Engineer: The target is ubiquitin-related modifier 1 homolog: MNSELEITLNFSGGAELLFGKIKLHTVKLPSQETWCMKKLLVWIKENLLKERPELFLQGGTVRPGILVLVNNADWELVGQLDYNLQNKDEIVFISTLHGG

The starting nanobody, numbered sequentially along its chain: EVQLVESGGGLVQAGDSLRLSCTASGRTSSIAISAWFRQAPGKEREFVSVINWDSGRTDYADSVRGRFSISADSAKNTVYLQMNSLKPEDTAVYYCAVFTVYYDDYGDPASSKLHWGQGTQVTVSS

Folding the sequences together gives this model.
Amino acid sequence: MNSELEITLNFSGGAELLFGKIKLHTVKLPSQETWCMKKLLVWIKENLLKERPELFLQGGTVRPGILVLVNNADWELVGQLDYNLQNKDEIVFISTLHGG
Amino acid sequence: EVQLVESGGGLVQAGDSLRLSCTASGRTSSIAISAWFRQAPGKEREFVSVINWDSGRTDYADSVRGRFSISADSAKNTVYLQMNSLKPEDTAVYYCAVFTVYYDDYGDPASSKLHWGQGTQVTVSS
Repeated sequence: MNSELEITLNFSGGAELLFGKIKLHTVKLPSQETWCMKKLLVWIKENLLKERPELFLQGGTVRPGILVLVNNADWELVGQLDYNLQNKDEIVFISTLHGG
Repeated sequence: EVQLVESGGGLVQAGDSLRLSCTASGRTSSIAISAWFRQAPGKEREFVSVINWDSGRTDYADSVRGRFSISADSAKNTVYLQMNSLKPEDTAVYYCAVFTVYYDDYGDPASSKLHWGQGTQVTVSS
């Protein structure tokens, strides 16, 4: 029935500035593919990121200093880059690299 | 390298308040943010609240927004969670966490890690 995976991405703590100041993104991904976090990060870079990709991604993963939550859990608890997305997942990216 | 000690948990009635404290020691200069997570029986550990030590900016999970308040005293390396209007669904072990950022010799962020405390039990009875 559903041919799409629907997920919510939240960018905050300054990370939203790299995305045109838009914090909340509801995105739809083709469900006939297996989507892991690593594949999602590539998709985010190619489809949502507006500027300065080096401030979001480094070496195929999020830049150090970005806290990643998957359904309110730290992504280390669910496998980081290897986490396979589920429908209705909520992914939060909080930048700690402040403007002060 | 960073050690965290939580306190302030206990058994309370629905509608009561509690204040949790978390004191960091060790290499505290690398701490960028502090956070509270909680884990109810049979559930995964979930985000509750976060505060940025430098800017003072805060955020909350929707389930606690308006009832919980996070604050920090950087001189004491201590973060607090004021929990008001407690409900039975707030029953959980509450974990203090700090997010550290390590910089290389060129001043670029090289690694980051979330560090966990031992947890403090909060039980809210109806």

Analyst: Every structure and binding effect here is computed, not measured.

Engineer: I'm thinking about P109R for the binder. Worth it?

Analyst: Probably not; binding is predicted to fall sharply. P109, in CDR3, rests against target R63 and P64, and the mutant has no reliable pose. Arginine may be repelled by R63, and it removes a rigid ring that could shape the loop.

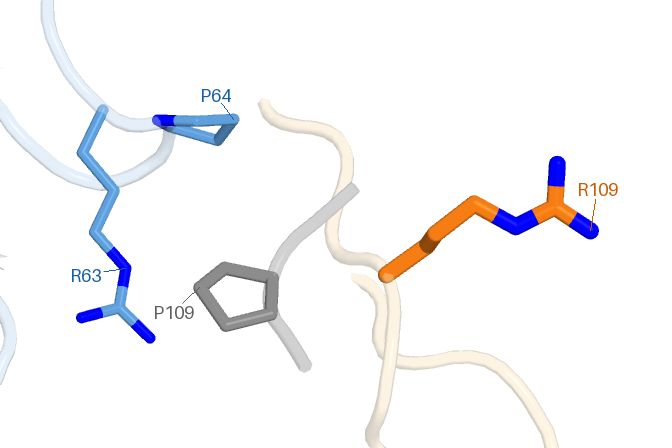
P109R overlaid on the earlier pose, with the old side chain gray, the new one orange, and target R63 and P64 blue. Dashes in these pictures mark polar contacts in a single prediction; some don't hold up in repeat predictions, and the text doesn't count them.

Engineer: Do V50T and R57G reduce the binder's affinity?

Analyst: No, predicted affinity increases, making this the incumbent. Both sit in CDR2. Position 50 grazes target I94 either way, while glycine removes a positive charge near target K23. Relieving that repulsion is a plausible benefit, though neither substitution is tested alone. Binder S112 also loses its packing against target P64.

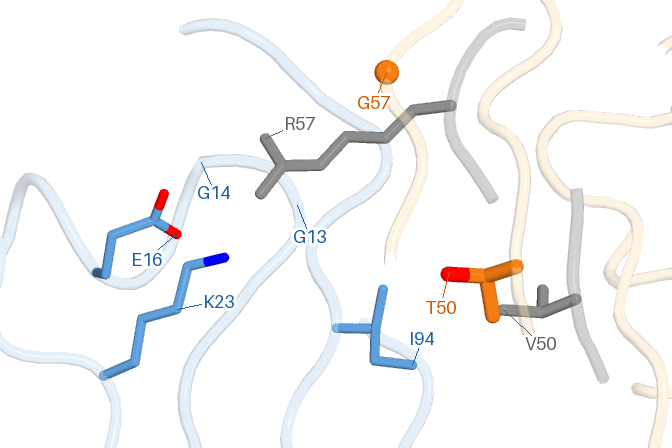
R57G and V50T with target E16, K23 and I94.

Engineer: If we make F99K and P109D, do we lose affinity?

Analyst: Yes, predicted affinity falls steeply. In CDR3, F99 covers target G65, I66, L67 and T96, while P109 meets target R63, P64 and L97. No dependable pose emerges, perhaps because burying charges on this largely nonpolar surface is costly.

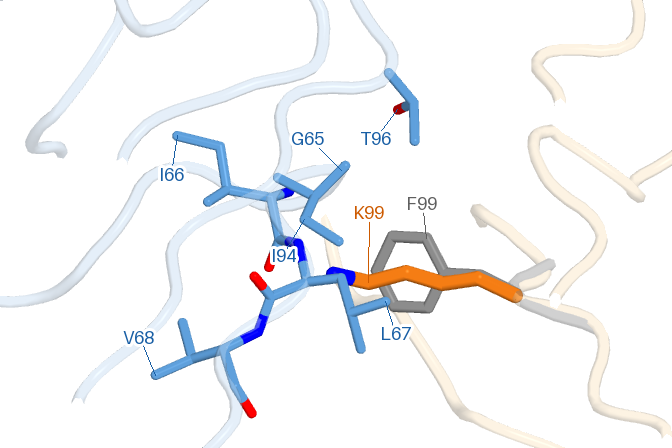
F99K overlaid on the earlier pose, with target G65, I66, L67 and T96.

Engineer: Say what F99R with Y103R does to the interaction.

Analyst: It loosens the modelled interaction greatly, leaving the binder's placement uncertain. Y103, also in CDR3, only brushes target L97, so losing the extensively packed F99 ring is the likelier cause.

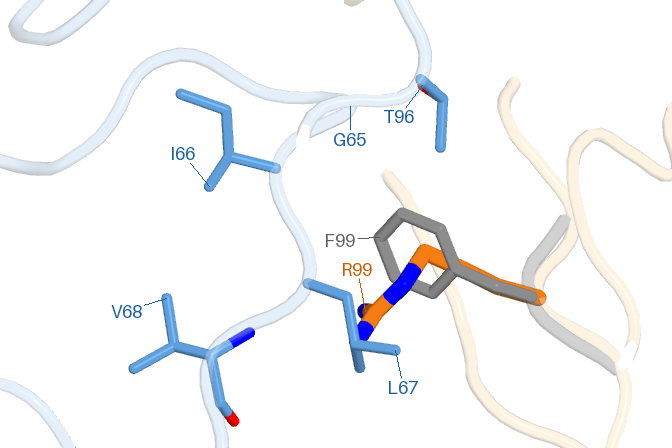
F99R overlaid on the earlier pose, with target G65, I66 and L67.

Engineer: Is F99R with V101I worth it?

Analyst: Probably not; a large drop in binding is predicted. F99 and its CDR3 neighbor V101 both lie against target G65, and the mutant finds no convincing pose. The larger isoleucine evidently cannot compensate for the missing ring.

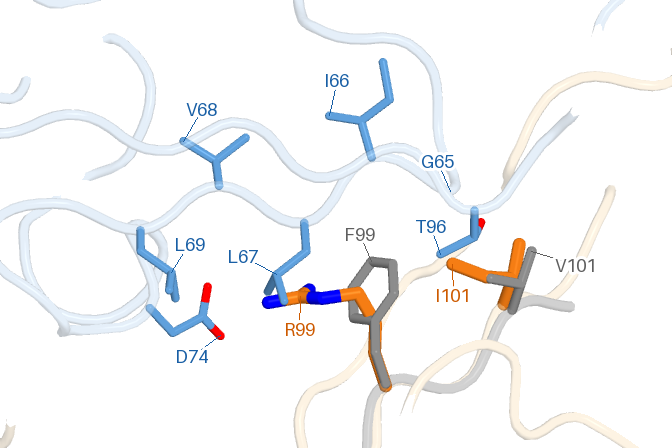
F99R and V101I overlaid on the earlier pose, with target G65, L67 and D74.

Engineer: Does N52S with F99R reduce affinity?

Analyst: Yes, predicted affinity decreases. In CDR2, N52 skims target S95 and T96, whereas serine contacts T96 and hydrogen-bonds to it. R99 trades the ring's packing for a salt bridge with target D74.

The pose shifts: binder A32 and I33 leave target T96, and binder V101 leaves target G65. Binder I33 reaches target G65 and L67, and binder F47 also meets L67. The new contacts apparently do not repay the lost ones.

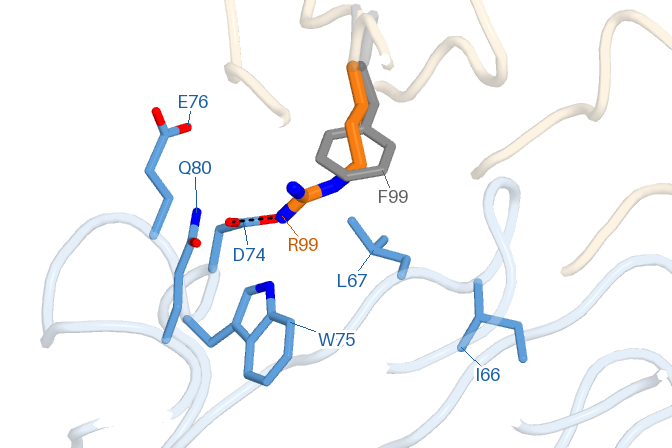
F99R with target L67 and D74, the earlier binder overlaid on the new pose.

Engineer: If we make Y103R alone, do we lose affinity?

Analyst: No, predicted affinity is about the same, and the incumbent stays. A glancing contact with target L97 becomes one with T96. This points to F99R as the trouble in their earlier pairing.

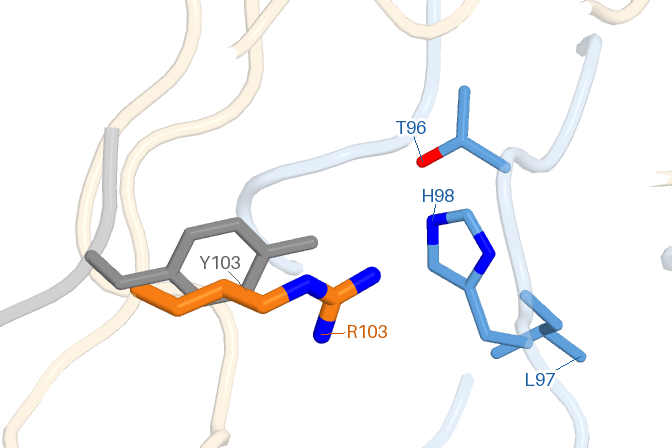
Y103R with target T96, L97 and H98.

Engineer: Say what I33L does to the interaction.

Analyst: It tightens the predicted interaction and joins the incumbent. This CDR1 residue goes from contacting target I94 and T96 to T96 alone, while binder S112 regains target P64. Leucine branches farther from the backbone and may let the loops settle better, though the contacts do not establish why.

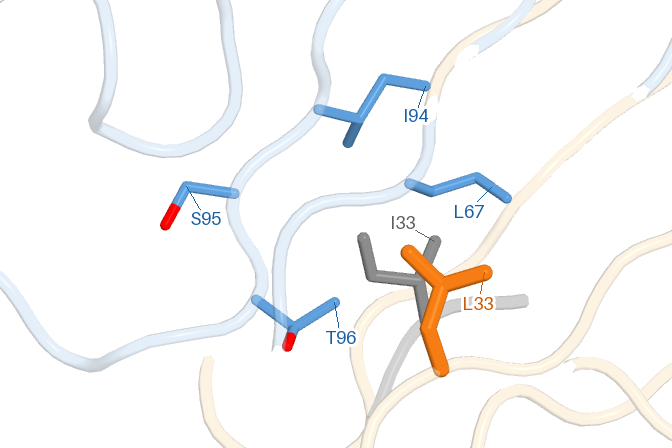
I33L with target L67, I94 and T96.

Engineer: I'm considering D108E with L114W. Worth it?

Analyst: Probably not; binding is predicted to fall. In CDR3, E108 turns a marginal contact with target R63 into a salt bridge. W114 keeps leucine's contacts with target L67 and D74 and adds a hydrogen bond to D74. Binder L33 and F37 also gain target L67 and D74, respectively. These added contacts do not explain the loss.

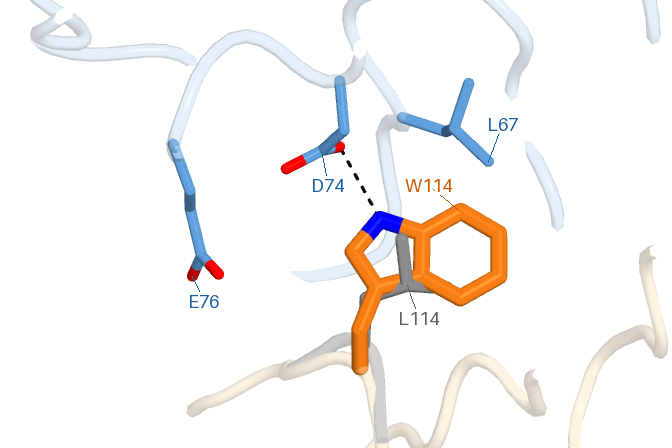
L114W with target L67, D74 and E76.

Engineer: Do Y103W and A110D reduce affinity?

Analyst: No, predicted affinity seems steady, so the incumbent remains. Its Y103 now lies against target L97, a contact tryptophan fails to hold. In CDR3, A110 grazes target Q58 and P64, and aspartate only P64. Both positions look peripheral.

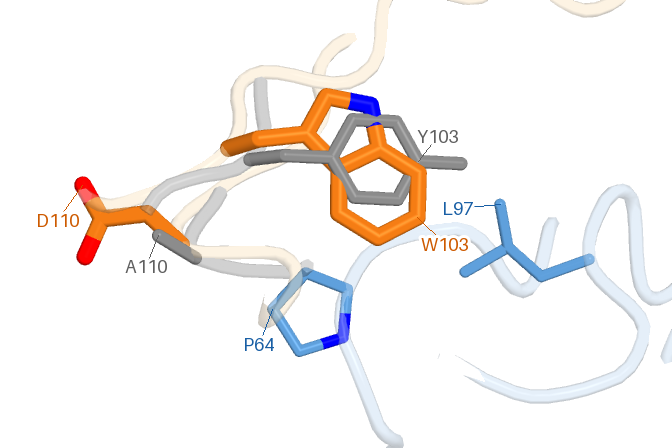
Y103W and A110D with target P64 and L97.

Engineer: If we make P109I and S111K, do we lose affinity?

Analyst: Yes, computed affinity falls. P109 contacts target R63, P64 and L97, and its backbone hydrogen-bonds to target Q58. Isoleucine keeps only P64 and adds target G65, which binder V101 loses. Binder position 111 just skims P64 either way, so I suspect the loss of proline's shape, although the pair cannot prove it.

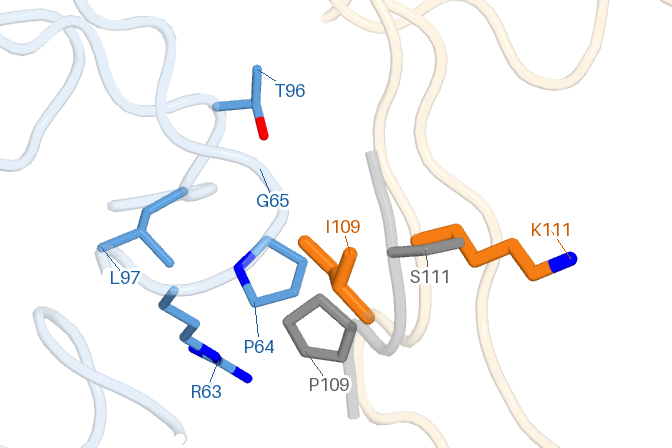
P109I and S111K with target R63, P64, G65 and L97.

Engineer: Say what L33D with V101L does to the interaction.

Analyst: It loosens the predicted interaction severely. L33 sits against target T96 and V101 against target G65, but the mutant cannot be placed reliably. Aspartate may bury an unpaired charge, leucine may crowd the target backbone, or both.

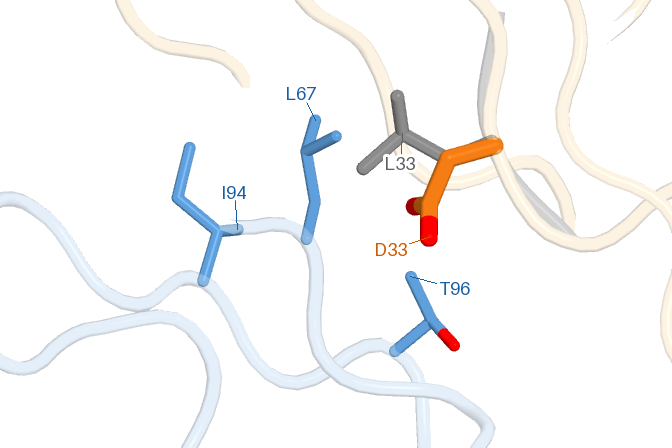
L33D overlaid on the earlier pose, with target L67, I94 and T96.

Engineer: What about Y103R on the present incumbent? Worth it?

Analyst: Not for binding; little change is expected, and it is not kept. Tyrosine's packing against target L97 dwindles to a light touch, again suggesting that this contact contributes little.

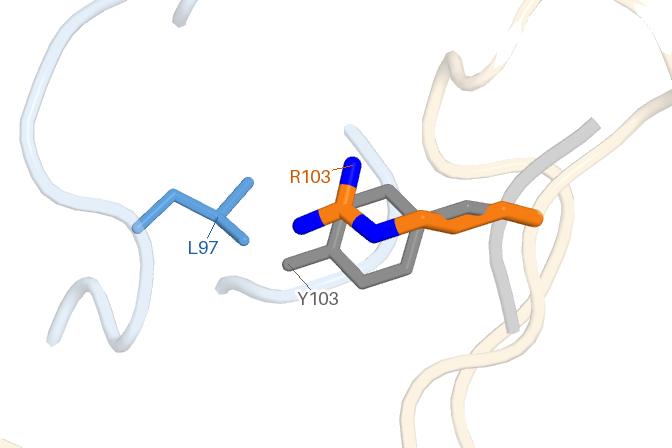
Y103R with target L97.

Engineer: Does L33I with F99R reduce affinity?

Analyst: Yes, predicted affinity decreases sharply, with no trustworthy pose to preserve L33's contact with target T96 or F99's broad packing. Restoring isoleucine makes this an earlier incumbent plus F99R alone, so the arginine substitution appears sufficient to unsettle the complex.

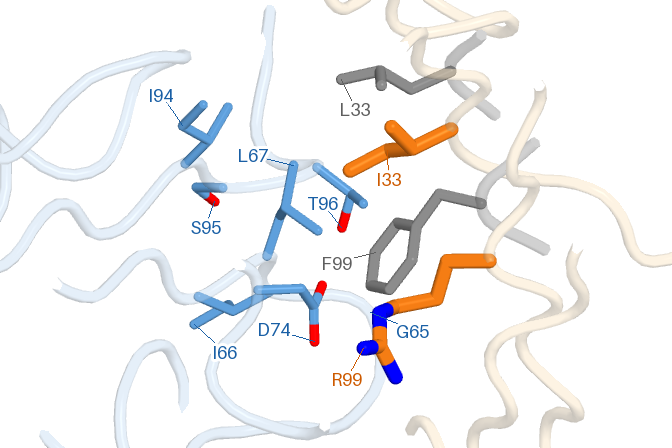
F99R and L33I with target G65, L67, D74 and T96.

Engineer: If we make S55G and D59N, do we lose affinity?

Analyst: No, we are predicted to gain it, and this becomes the incumbent. In CDR2, position 55 has no lasting target contact before or after, while N59 newly brushes target S12 and I94. Binder L33 gains target L67, and binder N52 hydrogen-bonds to the backbone of target S95. Glycine's flexibility or the removed charge may help seat the loop, but their effects are not separated.

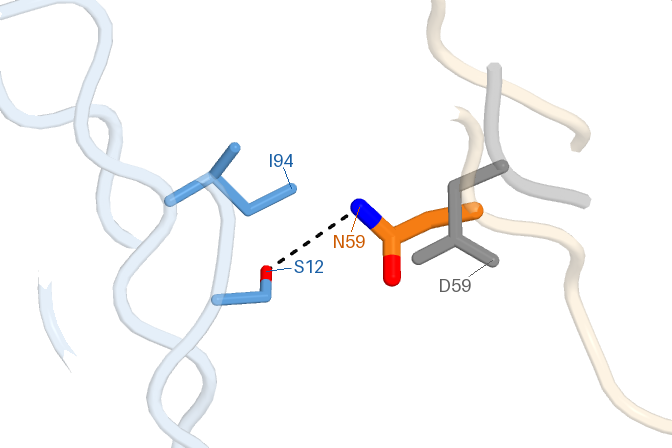
D59N with target S12 and I94.

Engineer: Say what L33F with S112F does to the interaction.

Analyst: It greatly loosens the modelled interaction. L33 fits against target L67 and T96, while S112, in CDR3, touches target P64 and hydrogen-bonds to the backbone of target G65. The mutant has no credible pose. Phenylalanine lacks serine's hydroxyl, and either ring may be too bulky.

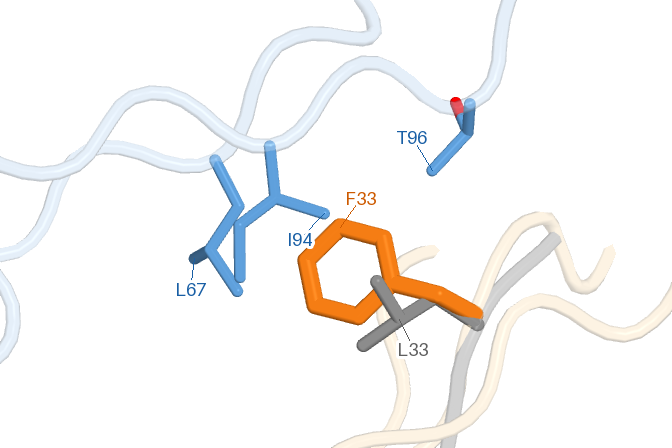
L33F overlaid on the earlier pose, with target L67, I94 and T96.

Engineer: Which design comes out best overall?

Analyst: The one carrying I33L, V50T, S55G, R57G and D59N. It is predicted to bind far better than the start, with moderate confidence in its interface.

Its sequence: EVQLVESGGGLVQAGDSLRLSCTASGRTSSIALSAWFRQAPGKEREFVSTINWDGGGTNYADSVRGRFSISADSAKNTVYLQMNSLKPEDTAVYYCAVFTVYYDDYGDPASSKLHWGQGTQVTVSS

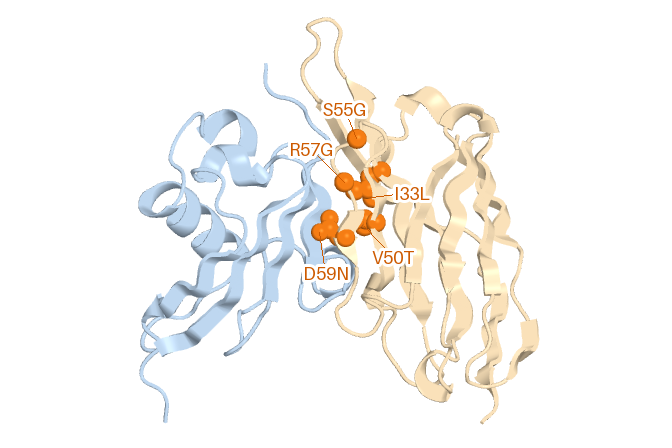
The whole final complex, target pale blue and binder pale orange, with side chains that differ from the start as orange spheres.

Engineer: What does this target want from a binder?

Analyst: The predictions favor closely fitted, mostly nonpolar side chains over target P64 to L69 and T96. In CDR3, that means aromatic F99 over target G65, I66, L67 and T96, and rigid P109 beside target R63 and P64. In CDR1, leucine is preferred at 33.

Binder V101, S112 and L114 supply compact packing and a hydrogen bond. Enlarging them fares worse, though only in paired substitutions. Framework F37 and F47 cover target L69, and F47 shares a backbone hydrogen bond with target N72, but neither is varied.

In CDR2, the predictions favor T50 with G57 and G55 with N59, pairs that each remove a charge. Binder positions 103 and 110 seem tolerant. The predictions argue against charges at binder positions 33, 99 and 109, against aromatic bulk at 33 and 112 together, and against assuming that an added salt bridge improves binding.